Our target is the thiol:disulfide interchange protein from Pseudoduganella.

Here is its sequence: MSSSLIKSVSLQLVTALACTPAYSAEPQHDHAALRALLVQRYPGTTFGDIKATPLPGIWQIQLGAQPAYVAADGRHFLFGHLVDMETQTDLSVGAPAPPVPSTQPDFYSLPLGDAFKTVRGKGTRRMAVFADPECHYCRQLEAELDKLDNVTVYTFLLPLAALHPDAPAIAESVWCADDPQAAWRQALRGDRPPAKTCAHPLARIASFAEHHGIAGTPYIVFENGKHAVGTLNHAELERHLR

And here is the starting minibinder: MKVKELLDRLEMAHHDAFKKQVEIQNEIKDDPDGDDKEEKEKQVVALATAVFYLKQDINGIQAIYRGQ

Every structure and binding effect here is a model prediction, so experiments might show something different.

Our first candidate is G60L, in the binder's second helix, where glycine only grazes target L63, Q66 and F79. The mutation leaves the predicted hold tighter than at the start. Leucine rests against those same residues, probably filling a largely nonpolar space that glycine leaves open. This becomes the baseline, the best design so far, on which we build.

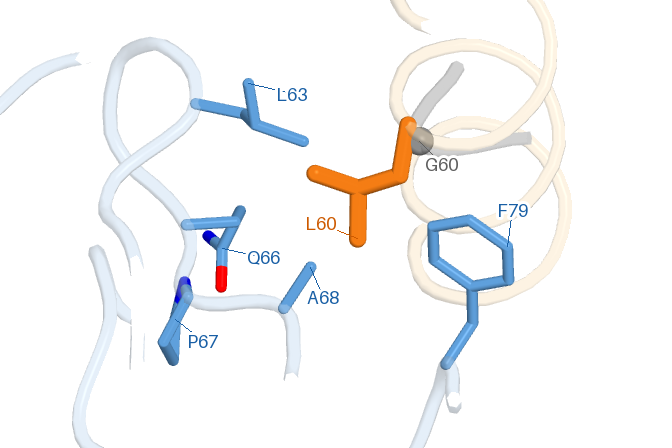
G60L is shown with the old residue in gray, the new in orange, and target L63, Q66 and F79 in blue. Each close-up shows one of several predicted models, with close polar atoms joined by dashes; the description keeps to bonds found in a majority of the models.

In helix 1, D30Y replaces an aspartate that forms a salt bridge with target K226. Benchmarked against the baseline, it ranks lower for predicted binding. Tyrosine still lies against K226, but a neutral ring presumably cannot make up for the charge pair. Binder E11 and H15 also lose hydrogen bonds. We keep D30.

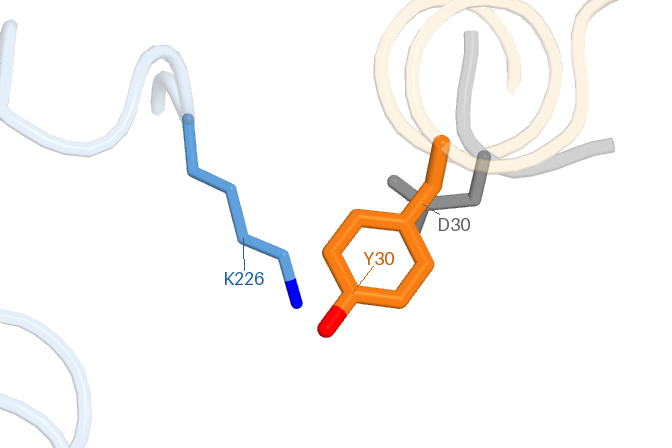
D30Y is shown beside target K226.

Next is I64V, in helix 2, where isoleucine nestles among target Y42, F47, L63, F77 and F79. The computed verdict is an equivalent binder. Valine no longer reaches F47 or L63, which suggests the remaining aromatic contacts suffice. The baseline keeps I64.

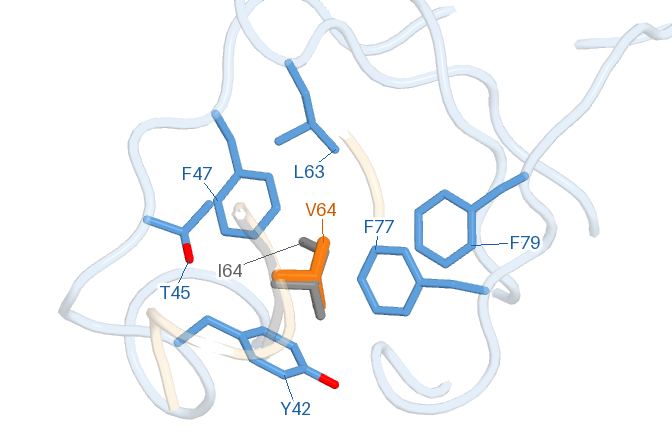
I64V is shown among target Y42, F47, L63, F77 and F79.

N59K changes a helix 2 asparagine that leans on target A162. It leaves the modelled grip tighter than the baseline's. Lysine leans on the same alanine, so the contacts don't explain the gain. We carry K59 forward alongside L60.

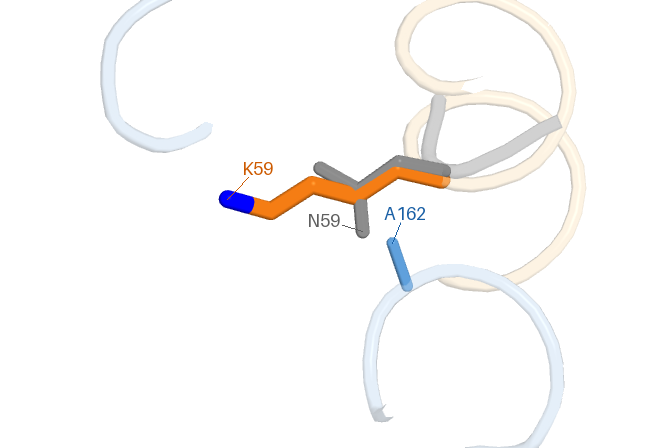
N59K is shown beside target A162.

On this new baseline we try I64V, again shortening the side chain that meets target Y42, F47, L63, F77 and F79. The variant ranks about equally for predicted binding. As before, the F47 and L63 contacts go, and a smaller hydrophobic residue seems adequate. I64 stays.

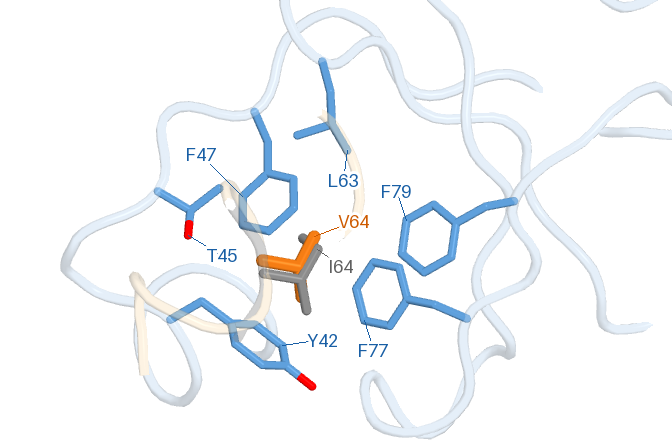
I64V appears with target Y42, F47, L63, F77 and F79.

Now we combine K29E in helix 1 with Q56N, K59S and Q62N in helix 2. K29 hydrogen-bonds to target Q104, H227 and the G225 backbone. Q56 touches target Q66, K59 touches target A162, and Q62 bonds to the target's L163 backbone while resting on P165. The predicted verdict is an improved binder.

E29 bonds to both side chain and backbone of target Q104, and binder N26 gains a bond to Q104 too. N62 adds a bond to the target's A162 backbone, while N56 and S59 keep their predecessors' partners. Better-placed polar groups may be the reason, though we cannot credit any single mutation. All four enter the baseline.

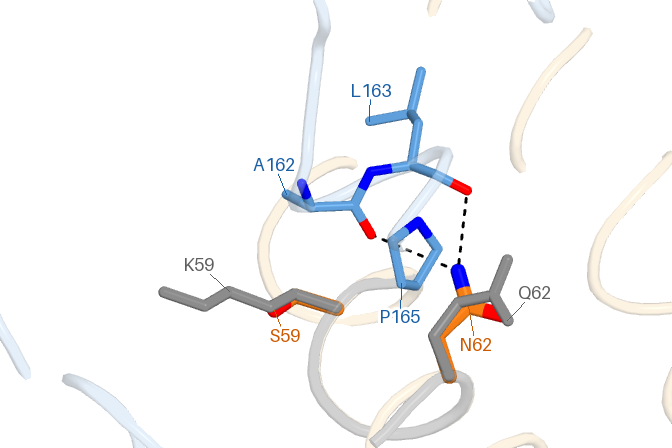
Q62N and K59S are shown with target A162, L163 and P165.

Consider E29A in helix 1, I61L and I64K in helix 2, and Q68F at the tail. E29 bonds to target Q104, I61 touches target F79, I64 sits in the hydrophobic cluster, and Q68 meets target Y42. Together, the mutations leave the expected hold looser than the baseline's.

None of the new residues keeps a steady contact, and the backbone bonds to target G44 and T45 disappear. Plausibly, a charged lysine in a greasy site dislodges this end of the binder, but that mutation isn't tested alone. We keep none of them.

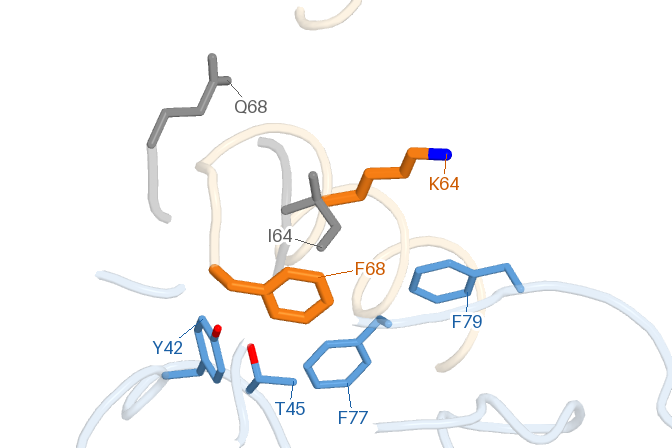
I64K and Q68F are shown near target Y42, T45, F77 and F79, with the old binder overlaid on the new pose.

Y53I replaces a helix 2 tyrosine that just brushes target H81. Against the baseline, it ranks about level for computed binding. Isoleucine finds no lasting partner, so that light touch probably contributes little. The baseline stands.

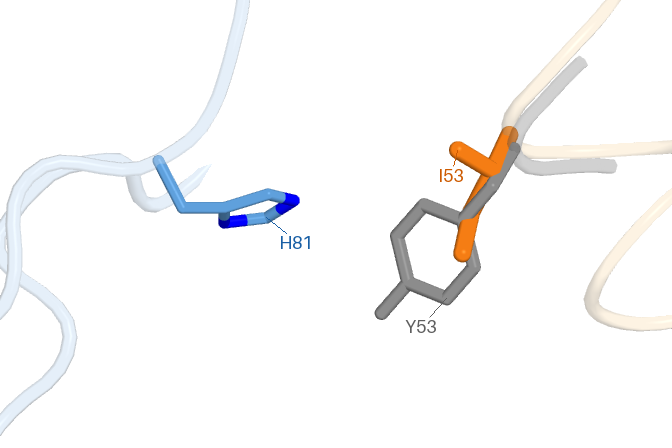
Y53I is shown near target H81.

The next candidate joins H14Y and K19E in helix 1 to V45L and A48K in helix 2. H14 rests on target L163 and K19 on target V229, while V45 and A48 skim target V100. The modelled verdict is an impaired binder.

Yet Y14 adds a bond to the target's A215 backbone, E19 retains target V229, L45 settles on target V100, and K48 reaches target P99, V100 and S102. Losses elsewhere, including binder H15's bond to the target's T217 backbone, may outweigh these gains, though the cause is unclear. We drop the set.

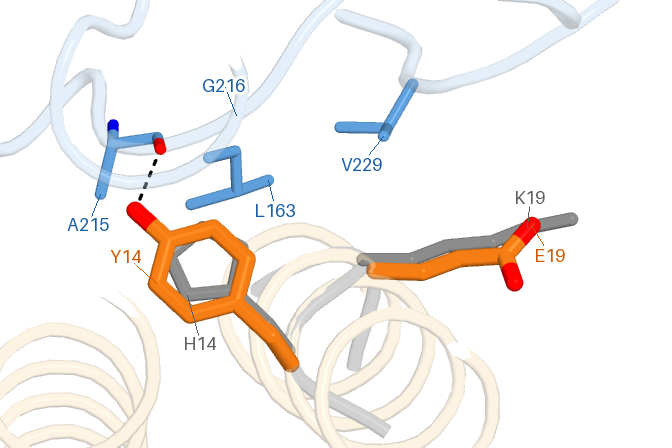
H14Y and K19E are shown with target L163, A215, G216 and V229.

R66S, near the end of helix 2, removes an arginine lying against target P165. It leaves the predicted hold about as it was. Serine hardly reaches the proline, suggesting this contact is dispensable. The baseline retains R66.

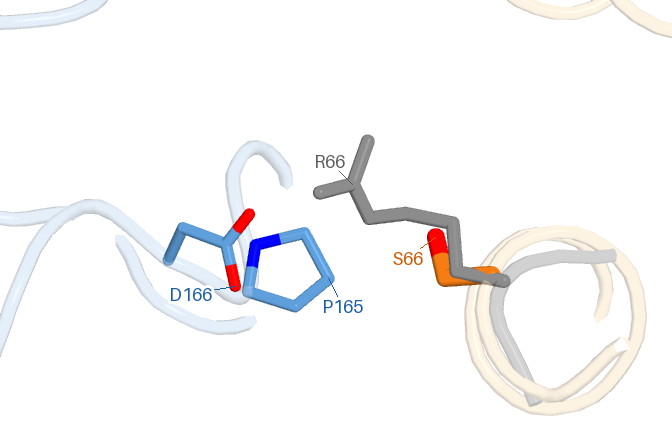
R66S is shown near target P165 and D166.

N56S shortens a helix 2 residue that contacts target Q66. Benchmarked against the baseline, it ranks about equally for expected binding. Serine only grazes Q66, so close contact here seems optional. We stay with N56.

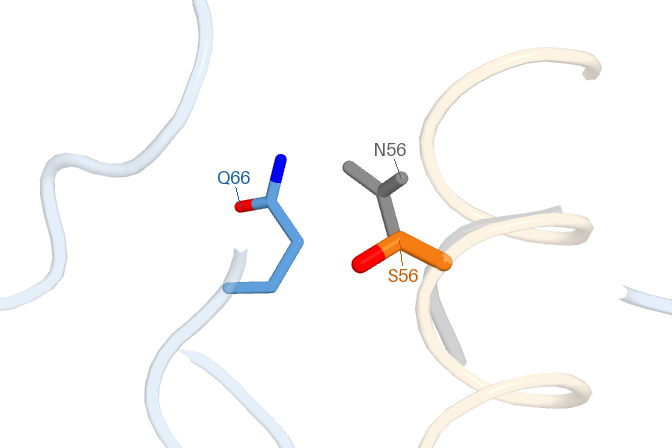
N56S is shown beside target Q66.

Now take E11Q in helix 1, with S59Y, I61W and N62A in helix 2. E11 touches target L163 and bonds to target H164. S59 meets target A162, I61 meets target F79, and N62 bonds to the target backbone at A162 and L163. The verdict is a weaker predicted binder.

Y59 spreads onto target L63 and G64, and W61 stays on target F79. But Q11 trades H164 for the L163 backbone, alanine cannot make N62's bonds, and binder H15 loses its bond to target T217. Those polar losses may be responsible, and the baseline is unchanged.

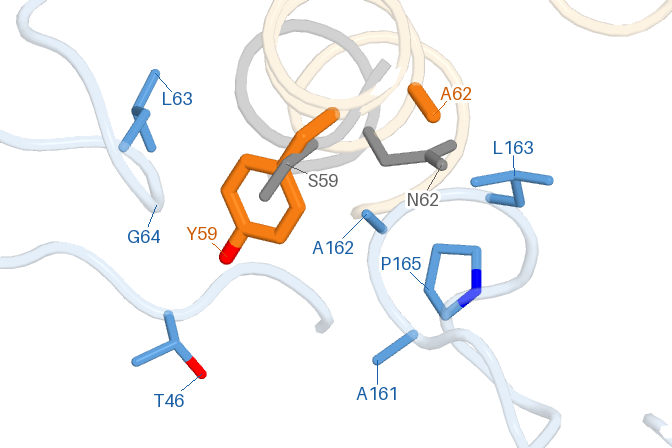
S59Y and N62A are shown with target L63, G64, A162, L163 and P165.

Next come E11Y, E29R and D30E in helix 1, plus I58M in helix 2. The original residues respectively bond to target H164, bond to Q104, pair with K226 and touch L163. These mutations leave the computed hold looser than the baseline's.

E30 keeps the salt bridge and M58 keeps its partner. Y11 lies against target Y137, L163 and H164 without a hydrogen bond, R29 scarcely engages, and binder H15 again loses its backbone partner. Lost hydrogen bonding is a plausible cause. Nothing carries forward.

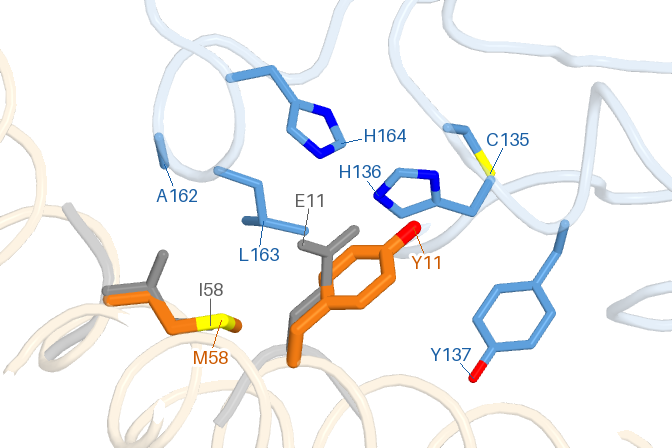
E11Y and I58M are shown with target Y137, A162, L163 and H164.

F52H changes a helix 2 ring lying along target P96, A97 and P98. Set against the baseline, it ranks about the same for predicted binding. Histidine gives up P98 but bonds to the target backbone at A95 and A97, perhaps an even trade. F52 remains.

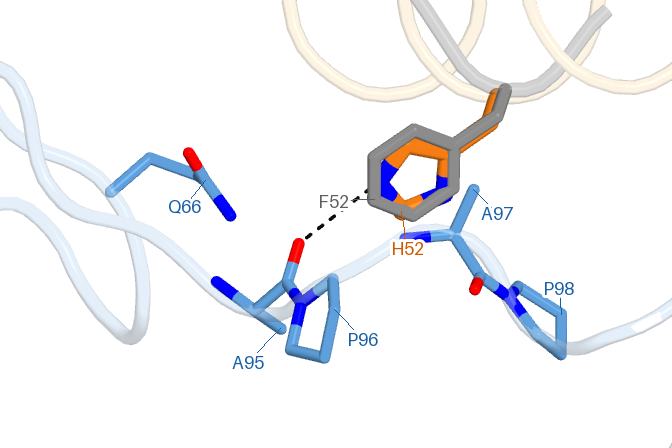
F52H is shown with target A95, P96, A97 and P98.

This candidate puts H15Y and K19F in helix 1, and I58F and S59F in helix 2. H15 touches target Y137 and bonds to the T217 backbone; the others meet target V229, L163 and A162, respectively. The modelled verdict is a comparable binder.

The new rings reach further, Y15 to target C135, F19 to Y137 and G230, F58 to A162, and F59 to L63 and G64. That extra packing may simply offset the lost T217 bond and reduced packing by binder E11 and V22. We keep the baseline.

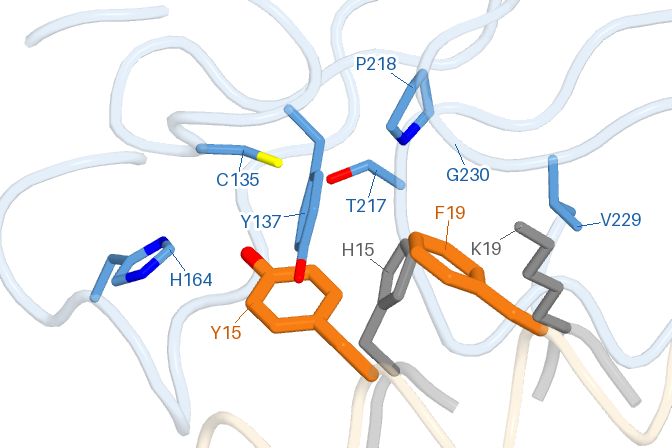
H15Y and K19F are shown with target C135, Y137, T217, V229 and G230.

E11D, F18M, E29P and D30F all fall in helix 1. F18 lies across target I214, A215, G216, Y219 and V229, while the acidic residues engage target H164, Q104 and K226. The mutations leave the predicted hold far looser than the baseline's.

M18 misses target I214 and Y219, D11 and P29 lose the hydrogen bonds, and F30 cannot form a salt bridge. Proline may also distort the helix. We can't apportion the damage, and we discard the set.

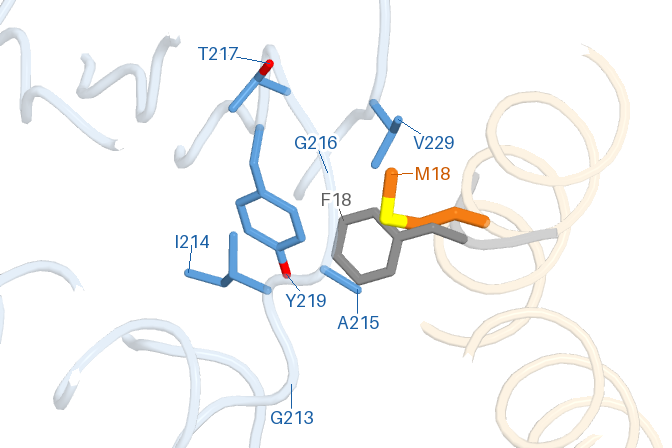
F18M is shown with target I214, A215, G216, Y219 and V229.

N62V replaces the helix 2 asparagine that bonds to the target backbone at A162 and L163 and touches P165. Benchmarked against the baseline, it ranks about equally for computed binding. Valine keeps only P165, so those bonds appear replaceable, perhaps by nonpolar contact. N62 stays.

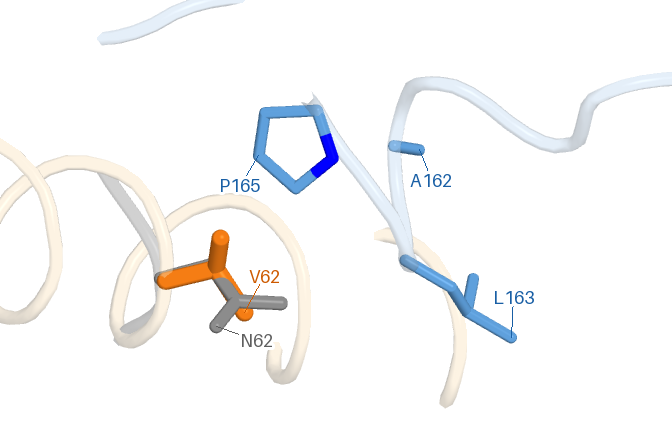
N62V is shown with target A162, L163 and P165.

The best design overall therefore carries K29E, Q56N, N59S, G60L and Q62N. It is predicted to bind far better than the start, with a confidently modelled interface.

Here is its sequence: MKVKELLDRLEMAHHDAFKKQVEIQNEIEDDPDGDDKEEKEKQVVALATAVFYLKNDISLINAIYRGQ

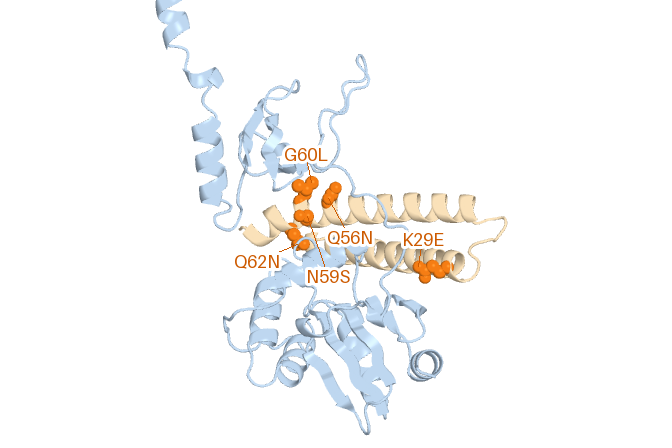
The final complex shows the target in pale blue, the binder in pale orange, and side chains changed from the start as orange spheres.

So what does this target want? The predictions favor hydrophobic side chains facing its patch around L63 and F79: leucine at binder position 60, and isoleucine or valine at 64. On helix 1, they appear to favor the broad ring of F18 against target I214 through G216, Y219 and V229.

Around these anchors, the favored design pairs binder D30 with target K226, and bonds binder E11, H15 and E29 to target H164, T217 and Q104, although the evidence for those three and F18 comes from combined mutations. Binder positions 52, 53, 56, 62 and 66 each tolerate a substitution.

The predictions argue against losing the negative charge at 30 and, more tentatively, against lysine at 64, proline in helix 1, and bulkier side chains gained at the expense of several polar contacts.